Learning what a bacterial-type regulator wants from a nanobody: worked problems in binder design

The target is an Lrp/AsnC family transcriptional regulator from a Candidatus Bathyarchaeota archaeon, or possibly one domain of it. The binder is a nanobody, a single antibody domain that usually grips its target with three variable loops, CDR1, CDR2 and CDR3, carried on a more constant framework. Residues are numbered sequentially along each chain as shown, not by an antibody scheme.

Target sequence: MIQGIVLINIASGLEEEVISKIKDIPSVSQVFLVYGTYDAVAIVETDDMRKLRDVVLGSIRRIKGVISTTTLIVMESMSGAKQST

Starting binder sequence: EVQLVESGGGLVQAGGSLRLSCVASGINIKDRLMAWYRQPPGNERDWVATIVDDYTLYADSVKGRFTVSRDNAKNTLYLQMNSLEPEDTATYYCWDFDLEIWGQGTLVTVSS

The two are predicted to dock like this:
């Protein structure tokens, strides 16, 4: 399993339209509208580094309103200790 | 012109080891996201391993047996393959994430 964290800047006023399109991309497991330096974060899960690249360059970056993307490759993931509220 | 040239493939017995090399020209491989892929006979190219900076990631099928590394002074990416199995038989390619370029491949054959 390869996970990518895609940090996305979106043209002002297009945030909702862009995140709606991103969530429909097959390899995207989550998309977040965020506050901060970036406008959205997408979690991409695939079994192939080339498929990750194709999702970013062939799908996400092609959406009207996406200004830029920065892709972080997840090297290791750990679950937090949240068994209770 | 950017080129990647793989070498070090050959015939090896199961349980054996090989080290593959990928020599880059026309780019500096330092800090680049690069990967090894393999294509078994009659099959698709499968991802094997990735290196970026000091971090490495492996396919489950090779984890613990294969090690990717690089020598920036020689502009060379390596794949150390240990405990080889017949299922590791494939043409091995190195690949650059940003440029999406491949080498010509080097054949590894693992016999029983």
């Amino acid at each position: 399993m390869i996970q990518g964290i895609v940090l996305i800047n979106i043209a002002s006023g297009l945030e909702e339209e862009v995140i709606s399109k991103i969530k429909d991309i097959p390899s995207v497991s989550q998309v977040f509208l965020v506050y901060g330096t970036y406008d959205a974060v997408a979690i991409v899960e695939t079994d192939d580094m080339r498929k990750l690249r194709d999702v970013v360059l062939g799908s996400i970056r092609r959406i009207k309103g996406v200004i830029s993307t920065t892709t972080l490759i997840v090297m290791e993931s750990m679950s937090g200790a949240k068994q209770s509220t | 012109e950017v080129q990647l040239v793989e070498s070090g493939g050959g015939l090896v017995q199961a349980g054996g080891s090989l080290r593959l090399s990928c020599v880059a020209s026309g780019i500096n491989i330092k800090d680049r996201l690069m990967a090894w892929y393999r294509q078994p006979p009659g099959n698709e190219r499968d991802w094997v391993a990735t290196i970026v900076d000091d971090y490495t990631l492996y396919a489950d099928s090779v984890k613990g047996r294969f090690t990717v590394s690089r020598d920036n002074a020689k502009n060379t990416l390596y794949l150390q393959m240990n405990s080889l199995e017949p299922e590791d038989t494939a043409t091995y390619y190195c690949w650059d994430f940003d440029l999406e370029i491949w080498g010509q491949g080097t054949l590894v054959t693992v016999s029983s």

The starting design has no settled position on the target: its predicted placement is too uncertain for any contact to be trusted. Its CDR2 includes Asp54, Tyr55 and Leu57, and its CDR3 runs through Trp95, Phe97, Asp98 and Glu100, a mixture of aromatic and acidic side chains. Every structure and every outcome below is computed by structure prediction, not measured, and no experiment has confirmed any of them. Each variant is compared with the parent, meaning the best design so far, and a swap is carried forward only when the variant replaces that parent.

Problem: Binder residue 55 lies in CDR2. The swap Y55S removes an aromatic ring and leaves a small polar side chain. I'd be very thankful if you could tell me whether the Y55S variant is predicted to lose or gain affinity relative to the parent.

Solution: Neither; the predicted affinity is about the same, and the parent stays as it was. Neither Tyr55 nor Ser55 has a reliably placed contact, because the binder's position is uncertain in both designs. The contacts therefore give no reason for the result, and it would be rash to conclude that this position never matters.

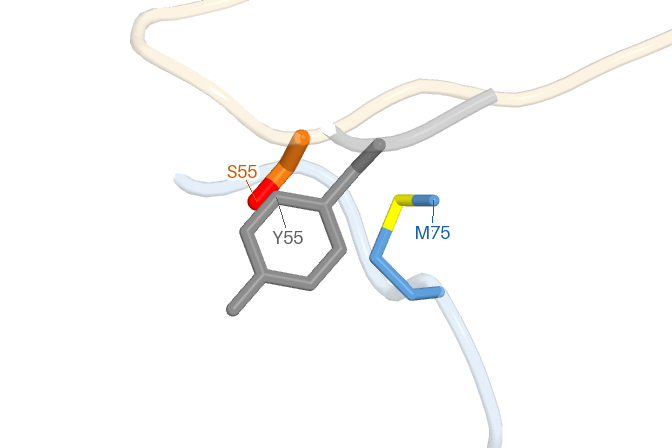
Close-up of Y55S near target Met75, with the old side chain in gray, the new one in orange and the target's residue in blue. These views use one predicted model apiece and draw its polar contacts as dashes; the text follows the consensus of the predictions, so the two can differ.

Problem: Binder residue 100 lies in CDR3. The swap E100R replaces a negative side chain with a longer, positive one. What is the predicted verdict on E100R?

Solution: Detrimental, by a plain margin in the prediction, so Glu100 remains in the parent. The swap reverses the charge, but neither the old nor the new residue has a dependable contact. Charge may well be involved, yet no modelled partner is available here to show it.

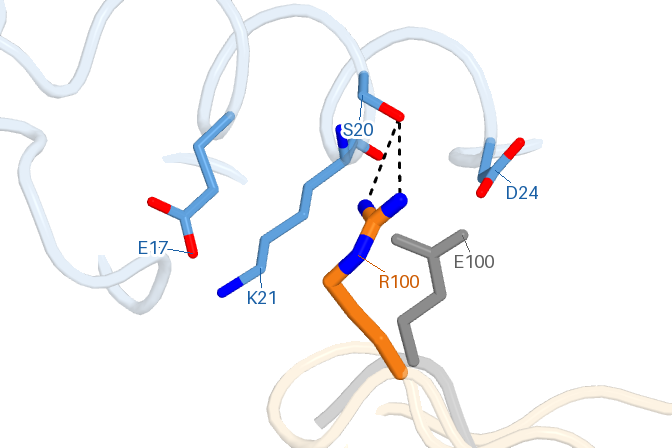
Close-up of E100R, with the old binder laid onto the new pose and target residues Glu17, Ser20, Lys21 and Asp24 drawn.

Problem: Two swaps arrive together. Y55F, in CDR2, keeps the ring but drops its hydroxyl group; F97P, in CDR3, exchanges an aromatic side chain for the compact, rigid proline. Does the pair Y55F and F97P strengthen how the binder is predicted to hold onto the target?

Solution: No, predicted binding gets weaker, and the parent keeps both Tyr55 and Phe97. None of the four side chains involved has a trustworthy placement against the target. Because the swaps are made together, the loss can't be assigned to either one, and the contacts don't explain it.

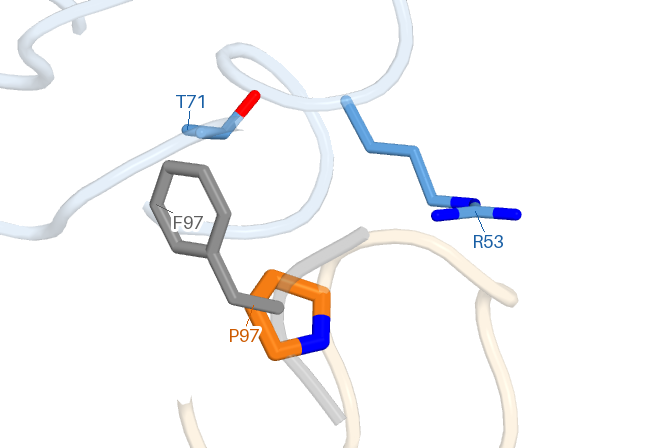
Close-up of F97P, with the old binder laid onto the new pose and target residues Arg53 and Thr71 drawn.

Problem: Binder residue 97 sits in the middle of CDR3. The swap F97W exchanges one aromatic side chain for a larger one. I'd be very thankful if you could tell me whether the F97W variant is predicted to lose or gain affinity relative to the parent.

Solution: It is predicted to gain affinity, plainly, and it becomes the new parent. Phe97 has no reliable contact, whereas Trp97 rests against Met49, Leu52 and Arg53 on a target helix and Ile73 on a neighboring strand. Its backbone also hydrogen-bonds to target Arg53. A likely reason is that tryptophan's broad surface suits this largely greasy patch, with the arginine's carbon chain adding to it.

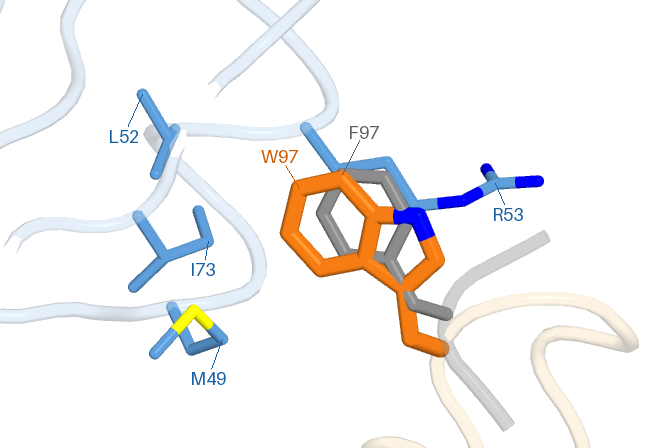
Close-up of F97W with target residues Met49, Leu52, Arg53 and Ile73.

Problem: Binder residue 57 lies toward the end of CDR2. The swap L57F replaces a branched greasy side chain with a bulkier aromatic one. What is the predicted verdict on L57F?

Solution: Detrimental, and by a large predicted margin; Leu57 stays in the parent. Leu57 lies against Met75, in a target loop, while the variant has no dependable placement at all. Both side chains are greasy, so lost greasiness can't be the cause. The extra bulk of phenylalanine may be poorly tolerated here, though the uncertain pose can't confirm that.

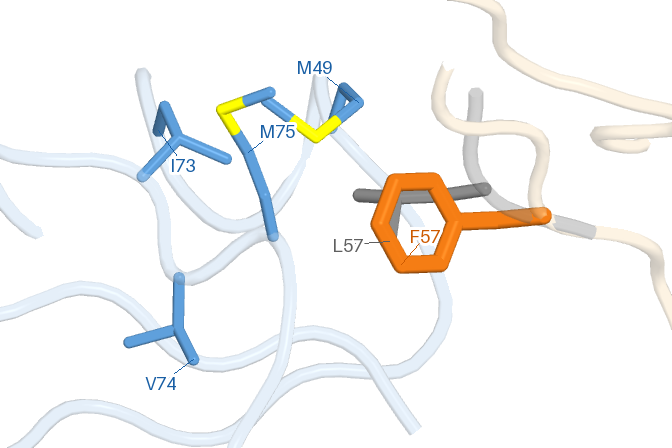
Close-up of L57F with target residues Met49, Ile73, Val74 and Met75.

Problem: The swap W97V returns to the middle of CDR3 and puts a small greasy side chain where the parent has tryptophan. Does W97V strengthen how the binder is predicted to hold onto the target?

Solution: No, predicted binding becomes far weaker, and Trp97 is kept. In the parent, Trp97 covers target residues Met49, Leu52, Arg53 and Ile73, and its backbone bonds to Arg53. With Val97 the binder no longer has a settled position. Valine is still greasy, so the probable shortfall is size: it offers much less surface to cover the same patch.

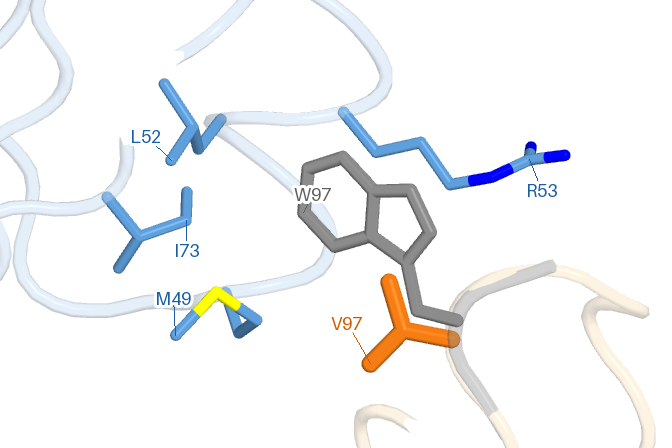
Close-up of W97V, with the variant laid onto the earlier design's pose and target residues Met49, Leu52, Arg53 and Ile73 drawn.

Problem: Binder residue 98 is the next one along CDR3. The swap D98T trades a negative side chain for a small, neutral, polar one. I'd be very thankful if you could tell me whether the D98T variant is predicted to lose or gain affinity relative to the parent.

Solution: Neither gain nor loss of any note is predicted, and the parent keeps Asp98. Asp98 makes only marginal contact with target Arg53; Thr98 forms a backbone hydrogen bond to that same arginine. The added bond brings no predicted advantage, and the contacts don't say why. The side chain itself seems to carry little of the interface.

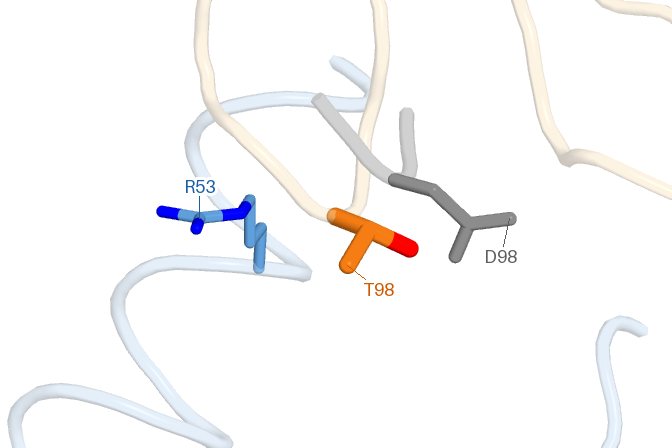
Close-up of D98T with target residue Arg53.

Problem: Binder residue 95 opens the contact-making stretch of CDR3. The swap W95Y keeps an aromatic ring but makes it smaller and gives it a hydroxyl group. What is the predicted verdict on W95Y?

Solution: Detrimental, with a large predicted loss, so the parent retains Trp95. There, Trp95 lies across Met49, Arg50 and Arg53 of the target helix. The tyrosine variant has no reliable position from which to read replacement contacts. Being aromatic is evidently not enough in this prediction; the larger surface of tryptophan is the likelier requirement.

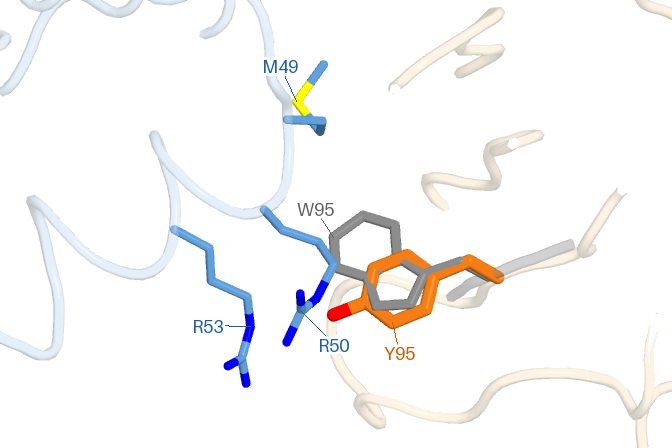
Close-up of W95Y, with the variant laid onto the earlier design's pose and target residues Met49, Arg50 and Arg53 drawn.

Problem: The swap E100W, in CDR3, exchanges an acidic side chain for a large, uncharged aromatic one. Does E100W strengthen how the binder is predicted to hold onto the target?

Solution: No, predicted binding is far weaker, and Glu100 remains. In the parent, Glu100 forms salt bridges with target residues Arg50 and Arg53 and also rests against Arg53, although it lies close to the like charge of the target's own Asp54. Trp100 has no confident placement. Tryptophan can't supply the negative charge that pairs with the two arginines, which probably outweighs any benefit of escaping the nearby aspartate.

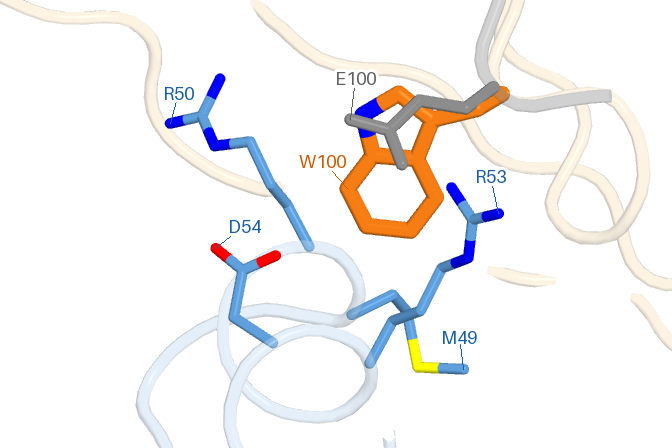
Close-up of E100W with target residues Met49, Arg50, Arg53 and Asp54.

Problem: The swap W95P puts a compact, rigid residue at the CDR3 position occupied by tryptophan in the parent. I'd be very thankful if you could tell me whether the W95P variant is predicted to lose or gain affinity relative to the parent.

Solution: It is predicted to lose affinity, by a large margin, and Trp95 stays. The parent's tryptophan covers target Met49, Arg50 and Arg53, whereas the proline variant gives no dependable pose. Proline lacks the broad aromatic surface, a likely part of the loss. Its rigidity could also disturb the loop, but the prediction doesn't separate the two.

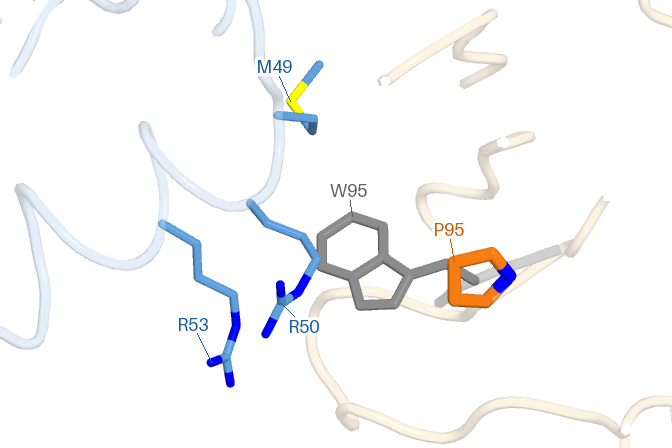
Close-up of W95P, with the variant laid onto the earlier design's pose and target residues Met49, Arg50 and Arg53 drawn.

Problem: Two swaps come together again. L33V, in CDR1, shortens a greasy side chain; W97F, in CDR3, replaces tryptophan with the smaller phenylalanine. What is the predicted verdict on L33V with W97F?

Solution: Detrimental, plainly so in the prediction, and neither swap is carried forward. Leu33 touches target Met49 and Ile73, but Val33 keeps only Ile73. Trp97 covers Met49, Leu52, Arg53 and Ile73; Phe97 keeps Met49 and Arg53, along with the backbone hydrogen bond to Arg53. The binder's framework residue Trp47 gains contact with Met49, yet the variant still falls short. Reduced greasy coverage is a reasonable explanation, but this pair can't show how much each swap contributes.

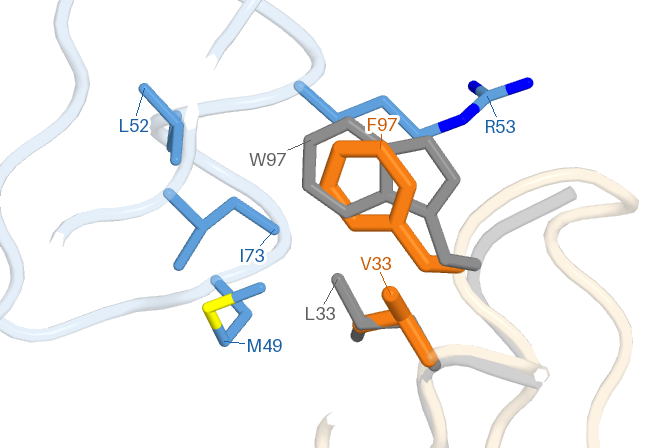
Close-up of W97F and L33V with target residues Met49, Leu52, Arg53 and Ile73.

Problem: Binder residue 50 lies at the start of CDR2. The swap T50K replaces a small, neutral side chain with a long, positively charged one. Does T50K strengthen how the binder is predicted to hold onto the target?

Solution: No, predicted binding gets much weaker, and Thr50 is kept. Thr50 sits against target Met49 in the parent, while the lysine variant has no settled pose. A long charged side chain is probably a poor substitute beside greasy methionine, especially on a surface that already carries the positive charges of Arg50 and Arg53.

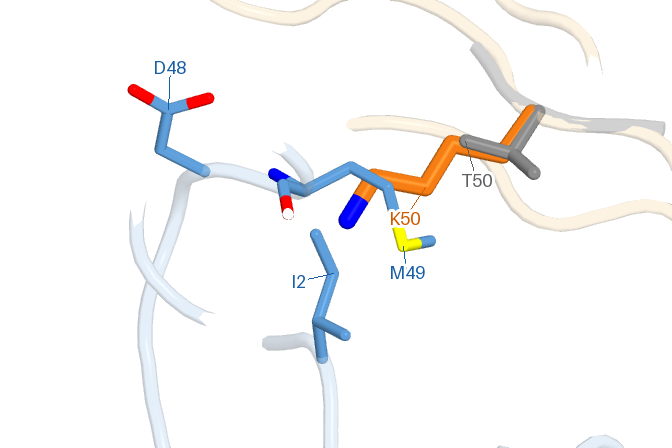
Close-up of T50K, with the variant laid onto the earlier design's pose and target residues Ile2, Asp48 and Met49 drawn.

Problem: The swap W97D places a small, negatively charged side chain at the center of CDR3. I'd be very thankful if you could tell me whether the W97D variant is predicted to lose or gain affinity relative to the parent.

Solution: It is predicted to lose affinity heavily, so the parent keeps Trp97. The tryptophan's coverage of Met49, Leu52, Arg53 and Ile73 can no longer be relied on, and Asp97 has no confident contacts to replace it. Although a target arginine is nearby, a negative charge doesn't rescue the variant. Aspartate is both small and polar, a likely mismatch for a mostly greasy patch.

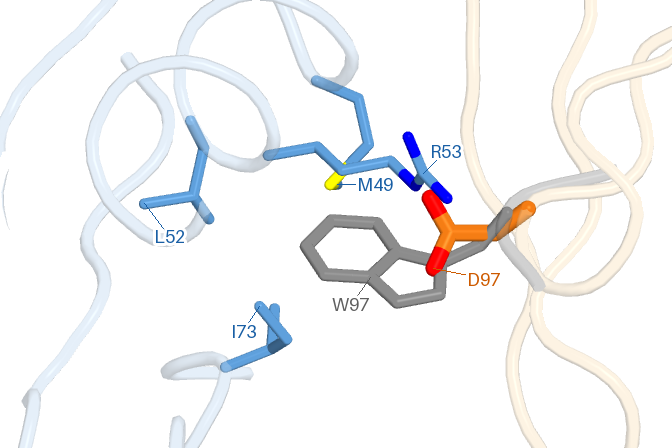
Close-up of W97D, with the variant laid onto the earlier design's pose and target residues Met49, Leu52, Arg53 and Ile73 drawn.

Problem: Two neighboring CDR2 residues change together. D54E lengthens an acidic side chain on the binder, and Y55G removes a side chain almost entirely. What is the predicted verdict on D54E with Y55G?

Solution: Beneficial, by a plain predicted margin, and both swaps enter the new parent. Neither Asp54 nor Glu54 of the binder has a steady target contact. Tyr55 rests against target Met75, whereas Gly55 only grazes it. Meanwhile the binder's Leu57 gains contact with Ile2, on a target strand. That new contact may help offset the lost tyrosine surface, but the benefit belongs to the pair and can't be credited to either swap.

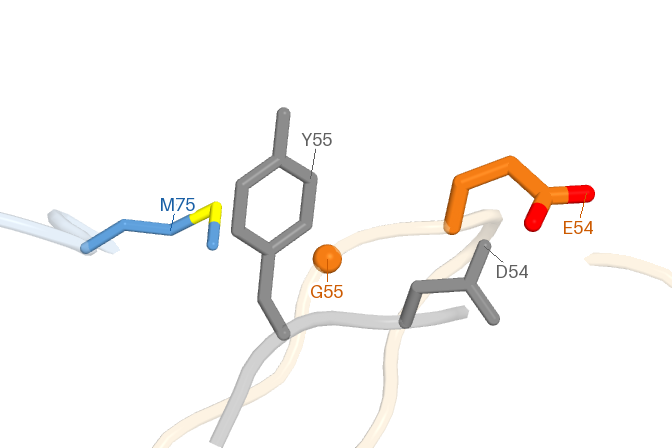
Close-up of Y55G and D54E with target residue Met75.

Problem: The swap E100D, in CDR3, keeps the negative charge but shortens the side chain that carries it. Does E100D strengthen how the binder is predicted to hold onto the target?

Solution: Yes, predicted binding is plainly stronger, and Asp100 enters the new parent. Both acids form salt bridges with target Arg50 and Arg53 and rest against Arg53. With Asp100, the close approach to the target's Asp54 is no longer seen, although the binder's Tyr37 loses its packing against Arg50. A plausible reading is that the shorter acid keeps the useful attraction while easing the repulsion.

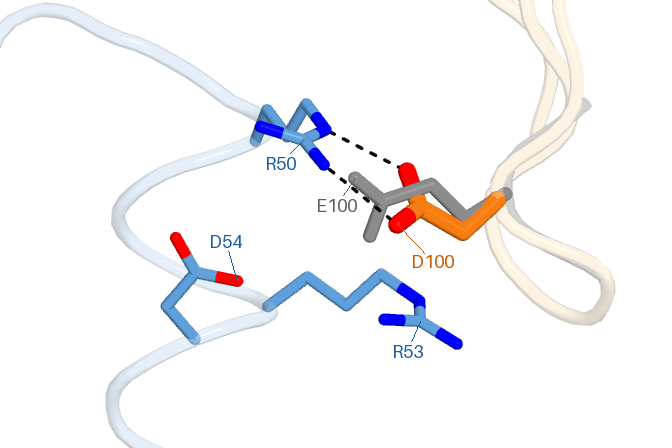
Close-up of E100D with target residues Arg50, Arg53 and Asp54.

Problem: Two swaps act on different loops. G55Y restores a large aromatic side chain in CDR2, and W97F makes the central CDR3 side chain smaller. I'd be very thankful if you could tell me whether the G55Y and W97F variant is predicted to lose or gain affinity relative to the parent.

Solution: It is predicted to lose affinity, plainly, and the parent keeps Gly55 and Trp97. Tyr55 regains its packing against Met75, where Gly55 barely reaches. Phe97 retains Met49, Arg53 and the backbone hydrogen bond to Arg53, but gives up Leu52. The recovered contact in CDR2 doesn't make the combination better; the contribution of each swap remains unresolved here.

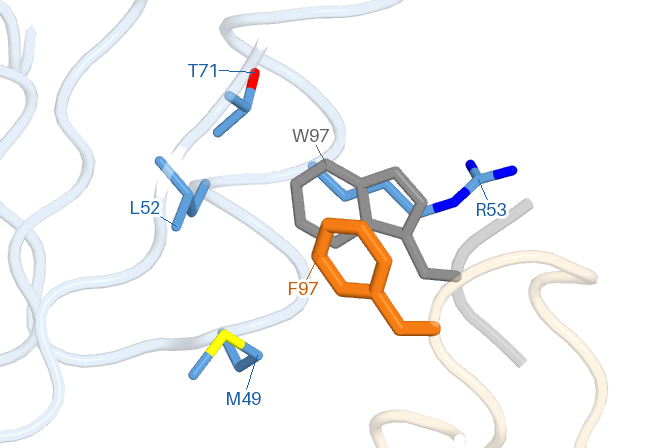
Close-up of W97F with target residues Met49, Leu52, Arg53 and Thr71.

Problem: Two CDR3 swaps come together. D98M exchanges an acid for a long greasy side chain, and D100G removes the acidic side chain at position 100. What is the predicted verdict on D98M with D100G?

Solution: Detrimental, with a large predicted loss, so both aspartates stay. Met98 keeps the backbone hydrogen bond that Asp98 makes to target Arg53. Gly100, however, loses the salt bridges to Arg50 and Arg53 and merely brushes Arg53. Elsewhere, the binder's Tyr37 packs against Arg50 and its Arg45 gains a backbone hydrogen bond to that residue, without making up the deficit. The missing acid is a likely contributor, but the paired test doesn't isolate it.

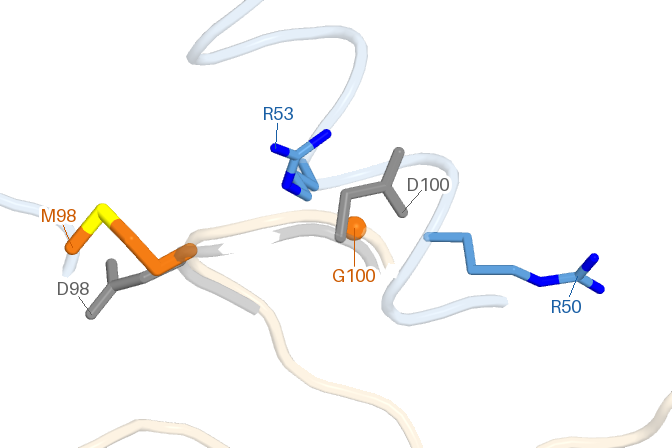
Close-up of D100G and D98M with target residues Arg50 and Arg53.

Problem: The swap W97F now stands alone, with every other residue of the parent unchanged. Does W97F strengthen how the binder is predicted to hold onto the target?

Solution: No, predicted binding gets plainly weaker, and Trp97 remains. Phe97 still touches Met49 and Arg53 and keeps the backbone hydrogen bond to Arg53, but it loses the contact with Leu52. Since this swap is made alone, the loss can be assigned to it in this parent. The smaller aromatic surface is the probable reason.

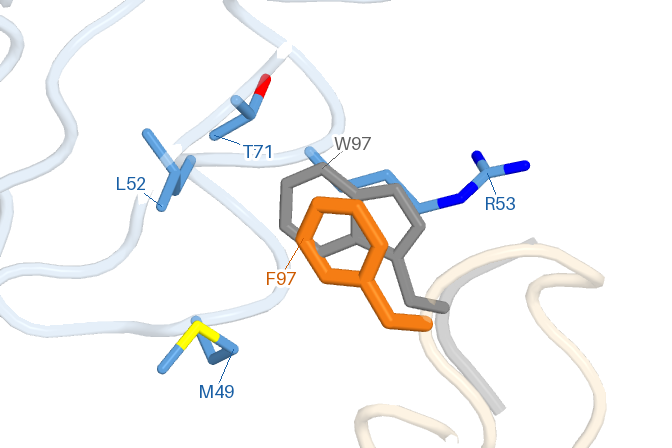
Close-up of W97F with target residues Met49, Leu52, Arg53 and Thr71.

Problem: Two CDR3 swaps place phenylalanine at both ends of the contact stretch: W95F trims a large aromatic side chain, and D100F replaces an acid with an uncharged ring. I'd be very thankful if you could tell me whether the W95F and D100F variant is predicted to lose or gain affinity relative to the parent.

Solution: It is predicted to lose affinity, by a large margin, and neither swap is kept. In the parent, Trp95 covers Met49, Arg50 and Arg53, while Asp100 forms salt bridges with both arginines. Neither phenylalanine has a reliable placement. Losing aromatic breadth and negative charge together is a sensible explanation, though the shares can't be divided.

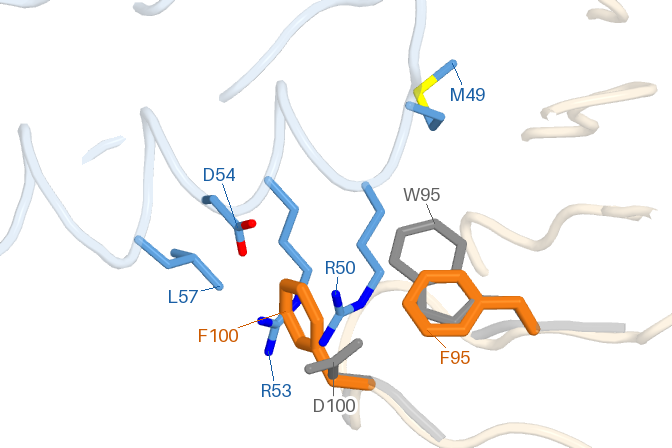
Close-up of D100F and W95F, with the variant laid onto the earlier design's pose and target residues Met49, Arg50, Arg53, Asp54 and Leu57 drawn.

The best design overall is the parent left standing after this last problem. It carries F97W, D54E, Y55G and E100D relative to the start, is predicted to bind far better than the start, and has a confidently modelled interface.

Final binder sequence: EVQLVESGGGLVQAGGSLRLSCVASGINIKDRLMAWYRQPPGNERDWVATIVDEGTLYADSVKGRFTVSRDNAKNTLYLQMNSLEPEDTATYYCWDWDLDIWGQGTLVTVSS

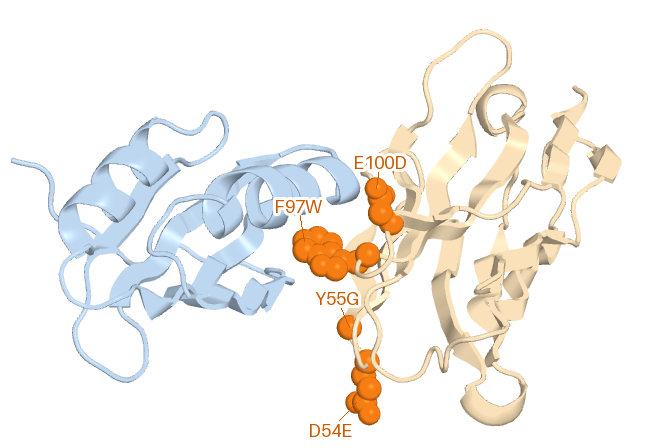
The whole final complex, with the target in pale blue, the binder in pale orange and the side chains that differ from the start as orange spheres.

What this target wants, as far as the predictions favor anything, is a broad aromatic and greasy surface combined with a well-placed negative charge. The center of the site is the target helix carrying Met49, Arg50, Leu52 and Arg53. Binder positions 95 and 97 favor tryptophan. At 97, phenylalanine alone is plainly worse, and valine or aspartate is far worse. At 95, tyrosine and proline are both far worse; phenylalanine also fails there, but only in company with a change at position 100.

Position 100 favors a short acid facing Arg50 and Arg53. Aspartate is predicted to do better than glutamate, while arginine and tryptophan do worse. Glycine and phenylalanine appear there only in losing pairs, so their separate costs remain uncertain. Position 98 looks more forgiving: threonine is about equal to aspartate, and the contact that matters there comes from the backbone. Methionine's own effect is unknown.

Around this core, the predictions favor keeping Thr50 and Leu57. A long positive side chain at 50 and a bulkier ring at 57 both carry large predicted losses. Leu33 supplies greasy contact with Met49 and Ile73, but its shortening is tested only alongside another swap. The framework helps too: Tyr37 hydrogen-bonds to Asp48 and to the backbone of Met49 and Arg50, Trp47 packs against Ile2 and Met49, and Trp102 packs against Arg50. None of these three is itself varied.

Positions 54 and 55 call for more caution. Glutamate and glycine improve the prediction as a pair, but serine at 55 makes little difference in the unsettled starting design, and no swap at 54 is tested alone. The safest working advice is to keep the two tryptophans and the short acid, avoid adding positive charge beside the target's arginines, and treat the rest of CDR2 as open to further testing.